Interviewer: What chemical problem does this site pose?

Designer: It mixes charged, polar and greasy side chains across helices and loops, so a binder has to bury nonpolar surface while leaving the polar groups with partners. The target is an EthD domain-containing protein from Sphingobium sp. SA916. Every structure here is modelled, and every effect on binding is a prediction rather than a measurement.

Interviewer: The target sequence is: MYVSLAFLKRNPNLTQQEFMDYWINVHAPMCRRILQPFGCRRYTATFPVASSAQATEGLGLDAVVQLAFDTKEQMEEALASPDFGVEERRKSSAHVFDLTAMRDMVGREHDALL

The starting design, a 78-residue minibinder, is: HERYASDDEAIEDIVAEFRRRIRALRDKLRRWGDSDDEIASILRDYFEKGMAYAFRETDLSPEARERLRARMLAVLDE

This is the structural model for those sequences.
């Protein structure tokens, strides 16, 4: 499976709880509608567990967001879509994330449990 | 002990951080291919949200809040 990973810090104007609430209730529902036509198989956010030494706290991240697709071509089509670049999504992204600290990668996922 | 010694020190720090963020955000949006009009709209929205948090971070006087707002508006026009 092909995946796009975004390594995110929250907008410093938000508390951690405000960040999680906005992503879950506002940002993701909007983006899910945009992603649906491109065959996106997973759209997830992983938030650090504040009391766990195994969390991503050492990396200074507030979330890792994943988009997963069956093929590389589907992933590339989705990420290049004009709908993915619409002003509404960009305003939402600037509100919820620190875009200046955002990093990403695309890759292939291997599930070693199966 | 307070984080800032004066309202002026707090304003300068907030404005400097805001300027850095606006410049970086503008550059990213340009690389993504957004038009100048779209970028202006996105940065204005970002500014409006940033004002709400400036008041939560510090105990600014009413006069200092007006000065901060004016300074941040000027950054958008740079």
């Amino acid at each position: 499976m092909y995946v796009s990973l975004a390594f995110l810090k929250r907008n410093p104007n938000l508390t951690q709880q405000e960040f999680m609430d906005y992503w879950i209730n506002v940002h993701a529902p909007m983006c899910r509608r945009i992603l649906q036509p491109f065959g996106c198989r997973r759209y997830t956010a992983t938030f650090p567990v504040a009391s766990s030494a195994q969390a991503t706290e050492g990396l200074g991240l507030d979330a890792v967001v994943q988009l997963a697709f069956d093929t590389k071509e589907q992933m590339e089509e989705a990420l290049a879509s004009p709908d993915f670049g619409v002003e509404e999504r960009r305003k939402s992204s600037a509100h919820v994330f620190d875009l200046t600290a955002m990093r990403d990668m695309v890759g292939r996922e291997h599930d070693a449990l199966l | 002990h307070e984080r800032y010694a004066s309202d002026d020190e707090a304003i300068e720090d907030i404005v400097a951080e805001f300027r850095r963020r606006i410049r970086a955000l503008r550059d990213k949006l340009r690389r993504w291919g957004d038009s100048d009009d779209e970028i202006a709209s996105i940065l204005r929205d970002y500014f409006e949200k940033g004002m709400a948090y400036a008041f939560r971070e510090t105990d600014l006087s009413p006069e200092a809040r007006e000065r901060l707002r004016a300074r941040m508006l000027a950054v958008l026009d740079e």

The first candidate is Ala24Leu/Asp34Lys. The binder's Ala24, in helix 1, rests on target Thr100, and its loop residue Asp34 forms a salt bridge with target Arg90. If built, would it beat the starting design?

Designer: Probably not; it would fall short, and no reliable pose emerges. Lysine may repel Arg90, or leucine may crowd Thr100, but the two effects can't be separated.

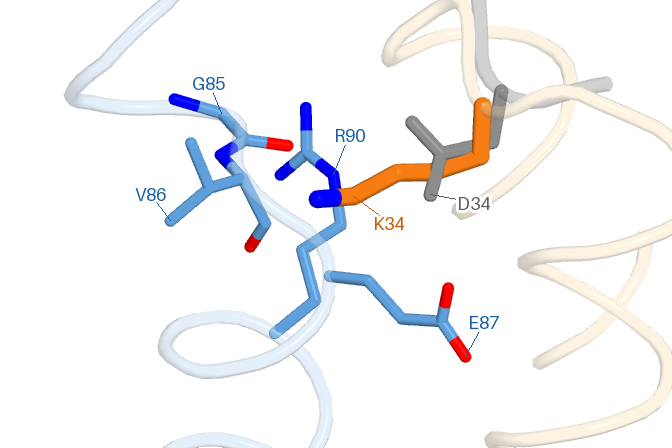
Asp34Lys, laid onto the earlier pose near target Glu87 and Arg90, with the old side chain gray, the new one orange and target residues blue. Only one of the repeated predictions is pictured each time, with dashes for its possible hydrogen bonds; the text follows the consensus of the predictions, so the two can differ.

Interviewer: In Lys28Arg/Tyr53Gln, Lys28 of helix 1 lies against target Leu99 and hydrogen-bonds to its backbone. Tyr53 of helix 2 does the same with target Asn13. Where does this candidate land?

Designer: Below the starting design, by prediction. Its placement is too uncertain for the contacts to explain why.

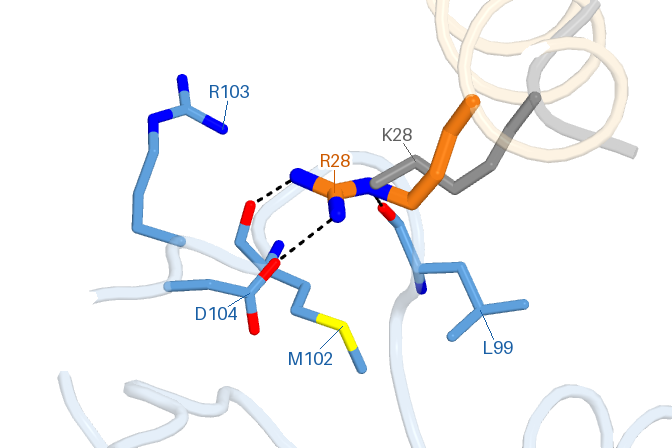
Lys28Arg near target Leu99 and Met102.

Interviewer: What happens to binding with Lys28Val alone, replacing that lysine beside target Leu99?

Designer: It is predicted to go up a lot, making this the best design so far. Valine gives up the backbone hydrogen bond but sits against target Leu99 and Thr100, and the binder's Arg21 gains a hydrogen bond to Thr100. A compact nonpolar side chain probably suits this patch better than a long, flexible, charged one.

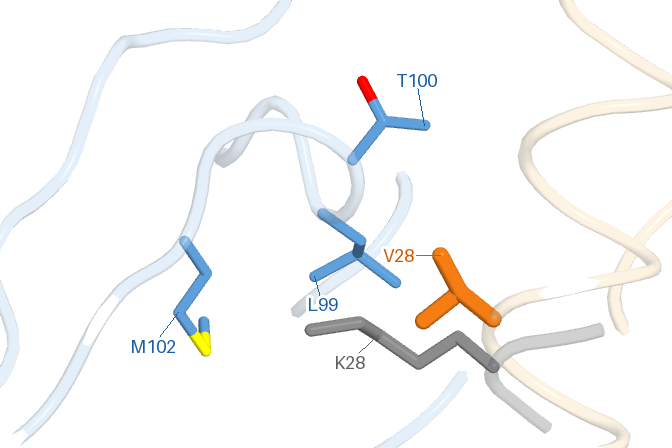
Lys28Val with target Leu99, Thr100 and Met102.

Interviewer: Tyr46 in helix 2 leans on target Ala94. How would binding shift with Tyr46Asn?

Designer: It would be expected to weaken sharply. Asparagine still touches Ala94 and adds a hydrogen bond to its backbone, but the binder's Arg21 loses its links to target Asp98 and Thr100. The ring's bulk may help seat the wider interface.

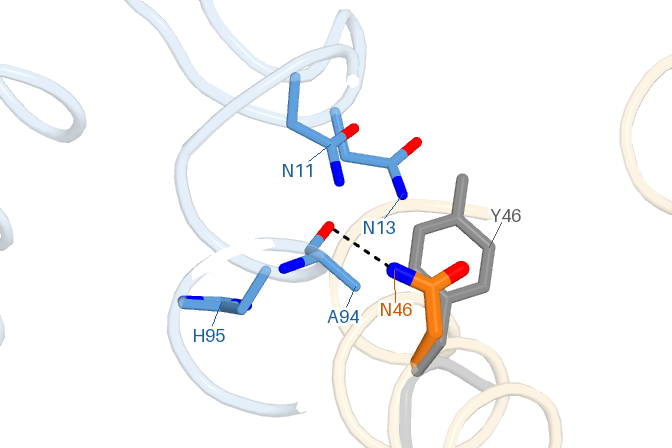
Tyr46Asn with target Asn13, Ala94 and His95.

Interviewer: Ser41 in helix 2 hydrogen-bonds to target Glu87 and Lys91. Would you expect Ser41Asp to destabilise the complex?

Designer: No, stability likely stays about the same, and serine is kept. Aspartate loses both bonds and sits against the like-charged Glu87. The contacts don't explain why that costs so little.

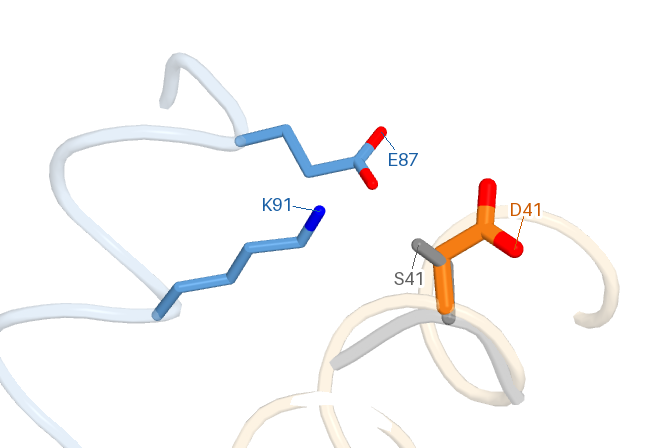
Ser41Asp with target Glu87 and Lys91.

Interviewer: Take Trp32Gln/Lys49Leu/Tyr53Lys. Trp32 in helix 1 covers target Arg90, Leu99 and Met102. In helix 2, Lys49 touches target His95, and Tyr53 touches target Asn13 and Leu14. Would this candidate beat the best design so far?

Designer: Most likely, yes, and all three replacements are carried forward. Gln32 has no stable contact, Lys53 lies against Asn13, and Leu49 reaches Asn13, Leu14 and His95. The binder's Glu38 gains a salt bridge to Arg90, though Arg21 and Ser41 each lose a hydrogen bond. Leucine's broader nonpolar contact may help, but no replacement can be credited alone.

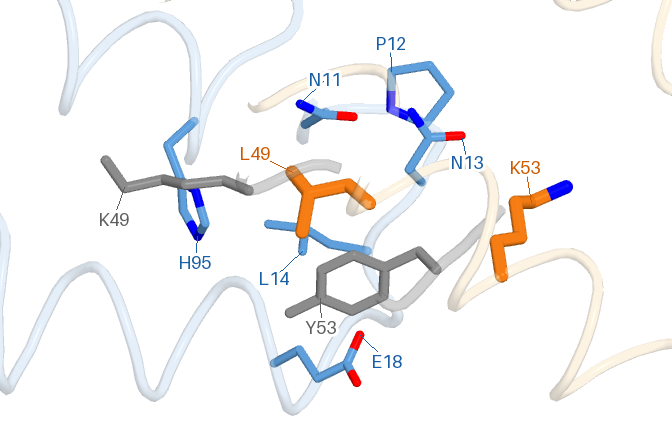
Tyr53Lys and Lys49Leu with target Asn13, Leu14 and His95.

Interviewer: Glu38Ala/Leu49Phe/Arg56Ala lies wholly in helix 2. Glu38 pairs with target Arg90, and Leu49 has the contacts you just described. Arg56 touches target Thr15, bonds to the Asn13 backbone and pairs with Glu18. Where does it land?

Designer: Far below the best design so far, in the prediction. Neither alanine holds a contact, and Phe49 keeps Leu14 and His95 but loses Asn13. Giving up two salt bridges plausibly outweighs the hydrogen bonds gained elsewhere.

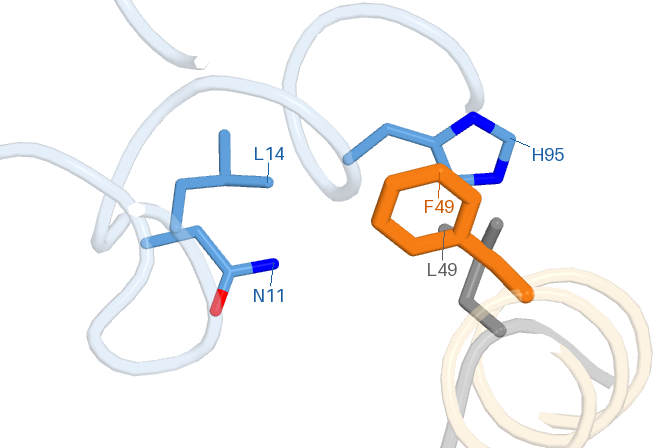
Leu49Phe with target Leu14 and His95, the old binder laid onto the new pose.

Interviewer: Asp45 in helix 2 hydrogen-bonds to target His95, and Lys53 rests on target Asn13. What happens to binding with Asp45Asn/Lys53His?

Designer: In the model, it drops steeply. Both new residues keep those contacts, and only the binder's Arg56 slips off target Thr15. That hardly explains so large a fall, though the two lost charges may matter.

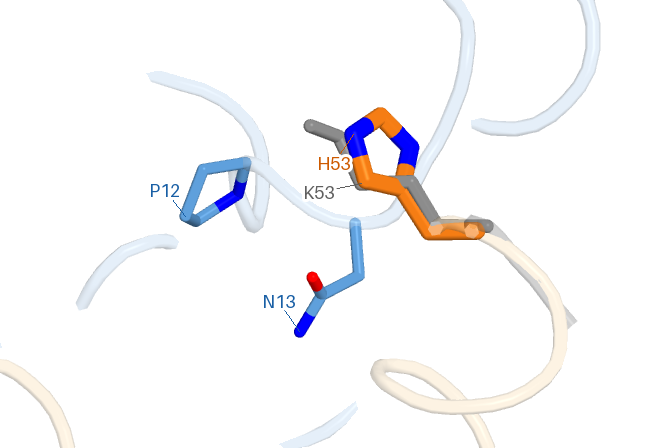
Lys53His with target Pro12 and Asn13.

Interviewer: Arg21 in helix 1 touches target Pro12 and forms a salt bridge with Asp98, while Asp34 pairs with target Arg90. How would binding shift with Arg21Tyr/Asp34Ala?

Designer: It is predicted to strengthen, and this becomes the best design so far. Tyr21 lies against Pro12, Asp98 and Thr100 and hydrogen-bonds to Asp98. Ala34 touches Arg90, as does the binder's Leu29 now, and Gln32 gains hydrogen bonds to it. Closer packing at both spots seems to repay the two lost salt bridges, though each replacement's share is unknown.

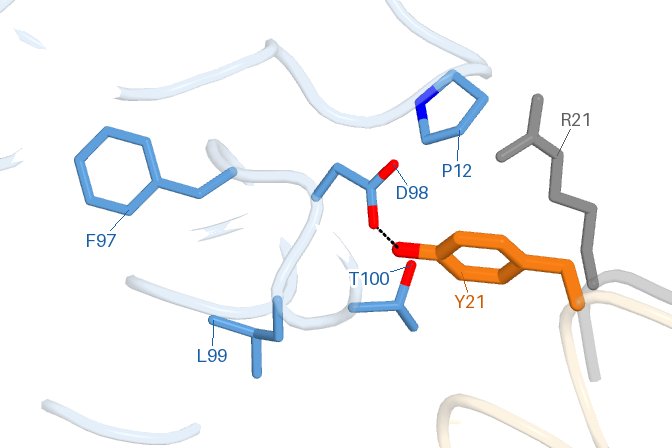
Arg21Tyr with target Pro12, Asp98 and Thr100.

Interviewer: Glu38 pairs with target Arg90 despite lying beside Glu87, and Leu49 meets target Asn13, Leu14 and His95. Would Glu38Leu/Leu49Tyr destabilise the complex?

Designer: Yes, likely by a wide margin. Leu38 touches Glu87, Arg90 and Lys91 but cannot form the salt bridge, and Tyr49 loses Leu14. The binder's Leu29 and Ala34 also leave Arg90, and Asp45 loses its bond to His95. Removing the charge repulsion apparently doesn't make up for all this.

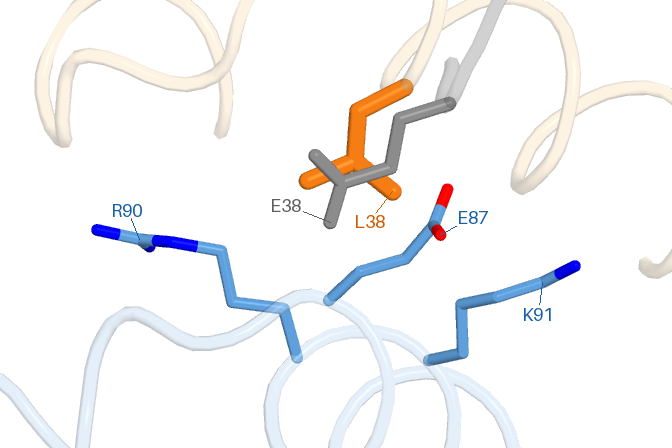
Glu38Leu with target Glu87, Arg90 and Lys91.

Interviewer: Tyr21Phe removes the hydroxyl from the ring that hydrogen-bonds to target Asp98. If built, would it outdo the best design so far?

Designer: Probably not; it is predicted to bind less well. The ring still meets target Pro12, Asp98 and Thr100, but the hydrogen bond is gone, as is a backbone bond between the binder's Tyr46 and target Asn13. With only one atom changed, the hydroxyl itself appears useful.

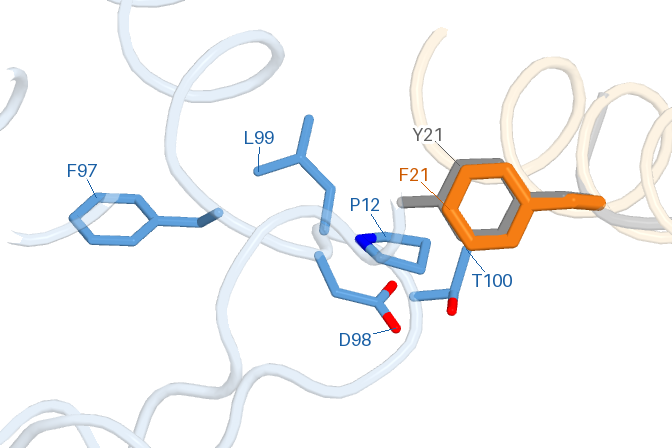
Tyr21Phe with target Pro12, Asp98 and Thr100.

Interviewer: Ile42 in helix 2 nestles against target Arg90, Lys91 and Ala94. Where does Ile42Asp land?

Designer: It is predicted far below the best design so far. Aspartate keeps Ala94 and forms salt bridges with both basic residues, yet the binder's Leu29 and Gln32 lose their hold on Arg90. Arginine and lysine have long hydrocarbon stems, and covering those probably pays better here than stripping water from a carboxylate.

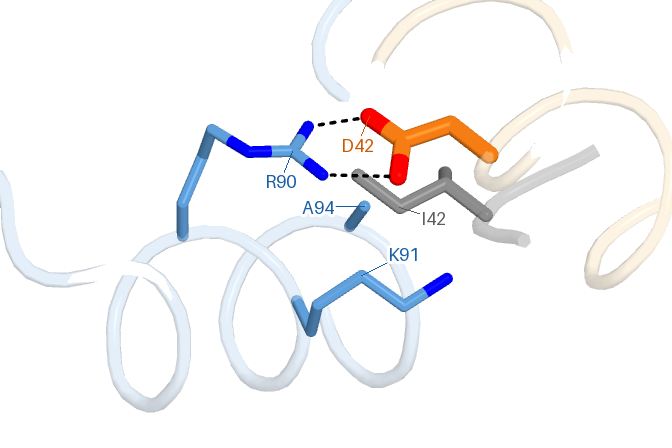
Ile42Asp with target Arg90, Lys91 and Ala94.

Interviewer: In Tyr21Arg/Glu38Asp/Arg56Ile, the old residues hold the target's Pro12, Asp98 and Thr100 patch, its Arg90, and its Asn13, Thr15 and Glu18 patch, respectively. What happens to binding?

Designer: It is expected to go down heavily. Arg21 keeps only a salt bridge to Asp98, Asp38 still pairs with Arg90 but no longer lies against it, and Ile56 makes no lasting contact. The binder's Tyr46 also lets go of Asn13. The grip on the target's loops probably suffers from several directions.

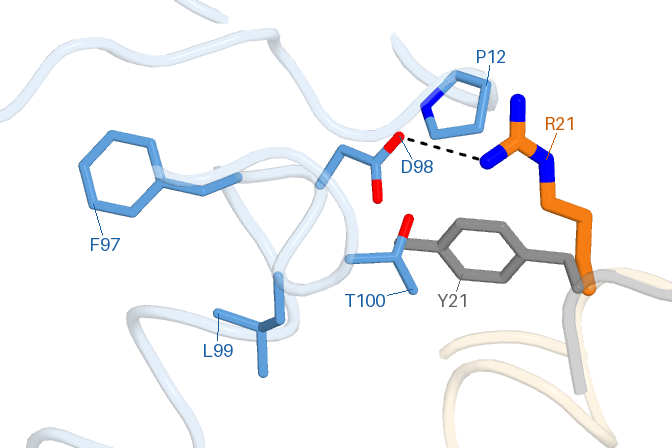
Tyr21Arg with target Pro12, Asp98 and Thr100.

Interviewer: Lys53 now hydrogen-bonds to the backbone of target Pro12 and touches Asn13. How would Lys53Thr shift binding?

Designer: It would weaken, according to the prediction. Threonine bonds to Asn13, including its backbone, but the Pro12 link goes. The binder's Tyr46 and Arg56 each lose a backbone bond with Asn13, and Arg56 leaves target Thr15. The shorter residue may gain its bonds at its neighbours' expense.

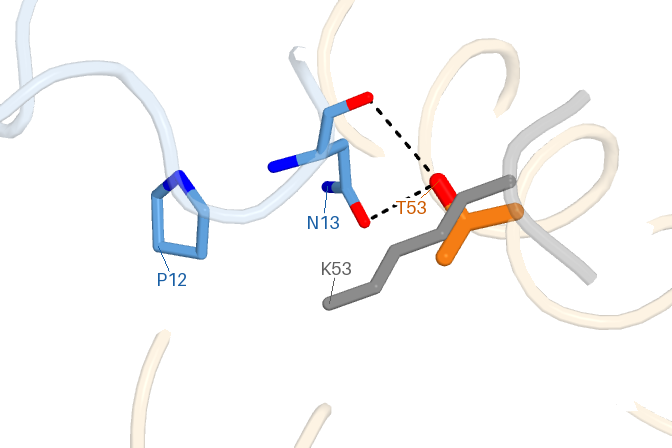
Lys53Thr with target Pro12 and Asn13.

Interviewer: Leu25 in helix 1 touches target Leu99, Glu38 pairs with target Arg90, and Lys53 reaches target Pro12 and Asn13. Would you expect Leu25Val/Glu38Gln/Lys53Asp to destabilise the complex?

Designer: Yes, probably severely, and the binder finds no dependable pose. Shortening a nonpolar side chain, neutralising one charge and reversing another could each contribute.

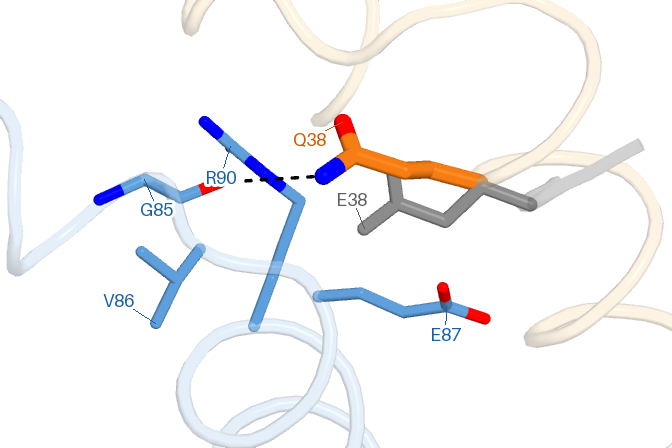
Glu38Gln near target Glu87 and Arg90.

Interviewer: Ala24 rests on target Thr100, and Leu25 on target Leu99. Would Ala24Glu/Leu25Phe beat the best design so far?

Designer: Probably not; it would come in lower. Both contacts persist, and Phe25 also reaches target Ala94. However, the binder's Asp45 no longer lies against target His95, and Tyr46 loses a bond to Asn13. The added bulk on helix 1 may nudge helix 2 out of place.

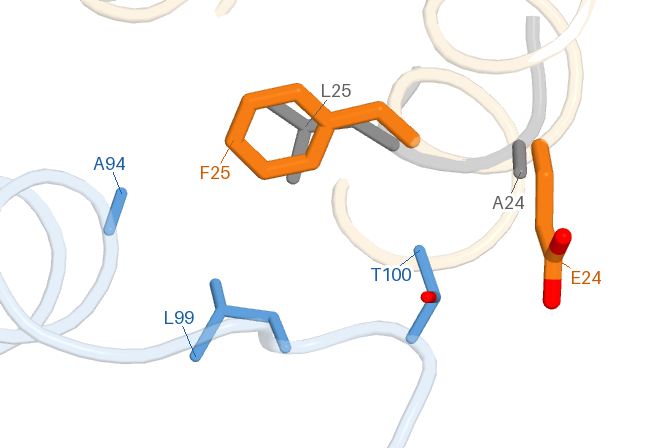
Leu25Phe and Ala24Glu with target Ala94, Leu99 and Thr100.

Interviewer: Ile42 touches target Arg90, Lys91 and Ala94, while Arg56 holds target Asn13, Thr15 and Glu18. Where does Ile42Leu/Arg56Asn land?

Designer: Below the best design so far, as modelled. Leu42 misses Ala94, and Asn56 has no consistent partner. The binder's Ser41 loses its bond to Lys91, and Asp45 leaves target His95. Either leucine's different branching or the lost reach and charge of arginine could be responsible.

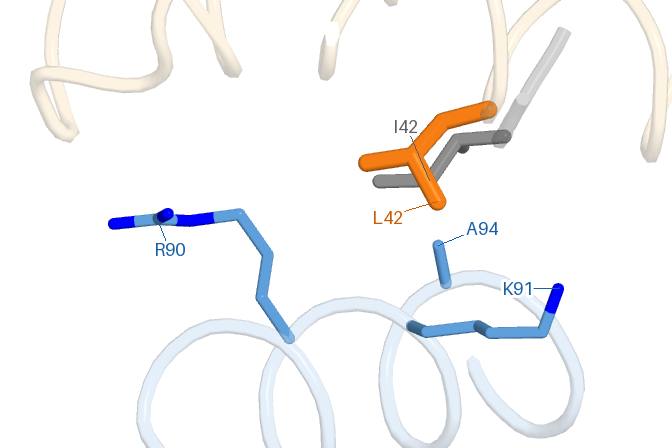
Ile42Leu with target Arg90, Lys91 and Ala94.

Interviewer: Asp45 touches target His95 and hydrogen-bonds to it. What happens to binding with Asp45Tyr?

Designer: It is predicted to fall a long way. No trustworthy pose results, so I can only infer that a large ring is a poor substitute for a short carboxylate there.

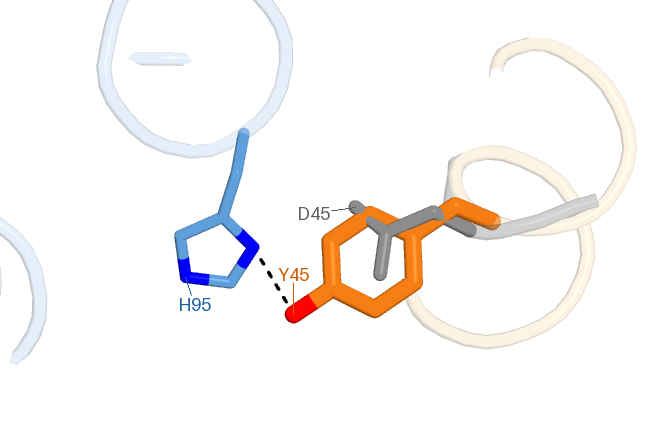
Asp45Tyr near target His95.

Interviewer: Leu29 in helix 1 and Glu38 both touch target Arg90, and Leu49 meets target Asn13, Leu14 and His95. How would binding shift with Leu29Phe/Glu38Tyr/Leu49Val?

Designer: It would be expected to weaken greatly, with the binder's position unresolved. Two rings might crowd Arg90 and valine might be too short, but there are no reliable contacts to confirm either.

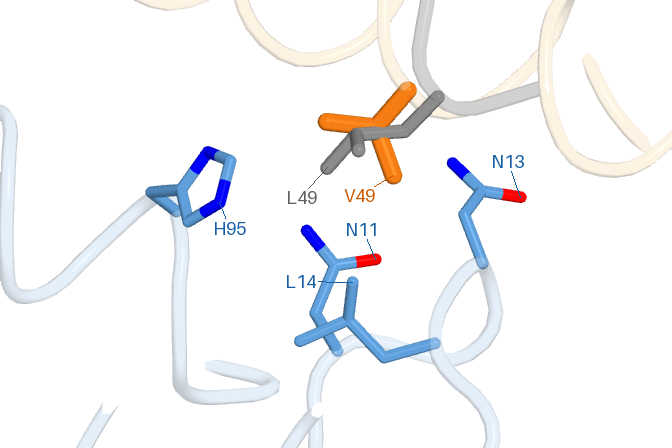
Leu49Val near target Asn13, Leu14 and His95.

Interviewer: Which design comes out best overall?

Designer: The one carrying Arg21Tyr/Lys28Val/Trp32Gln/Asp34Ala/Lys49Leu/Tyr53Lys. It has a confidently modelled interface and is predicted to bind far better than the start.

Its sequence is: HERYASDDEAIEDIVAEFRRYIRALRDVLRRQGASDDEIASILRDYFELGMAKAFRETDLSPEARERLRARMLAVLDE

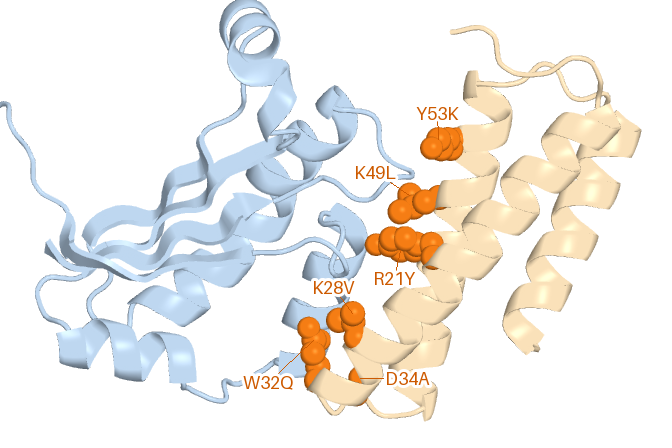
The final complex, with the target pale blue, the binder pale orange and side chains that differ from the start as orange spheres.

Interviewer: So what does this target want from a binder?

Designer: On helix 1, the predictions favor Tyr21, with its ring against target Pro12 and Thr100 and its hydroxyl available to Asp98. Beside it they favor modest nonpolar residues, Ala24, Leu25 and Val28, over target Leu99 and Thr100. Target Arg90 is best surrounded, with the binder's Leu29, Ala34 and Ile42 supplying packing, Gln32 hydrogen bonds and Glu38 a countercharge.

Further along helix 2, they favor a short acid at 45 for target His95, tyrosine at 46 and leucine at 49. Long basic residues at 53 and 56 reach the target's Asn13 loop and Glu18. The preferences at 21, 28, 42, 45, 46 and 53 have support from single replacements, while the rest are less certain, and 41 tolerates serine or aspartate.

The predictions argue against an acid at 42, a bulky ring at 45 and shrinking 46 or 53. Every candidate that replaces Glu38 or Arg56 also fares worse, though always alongside other changes. Above all, they discourage gaining one hydrogen bond or salt bridge at the cost of the contacts around it.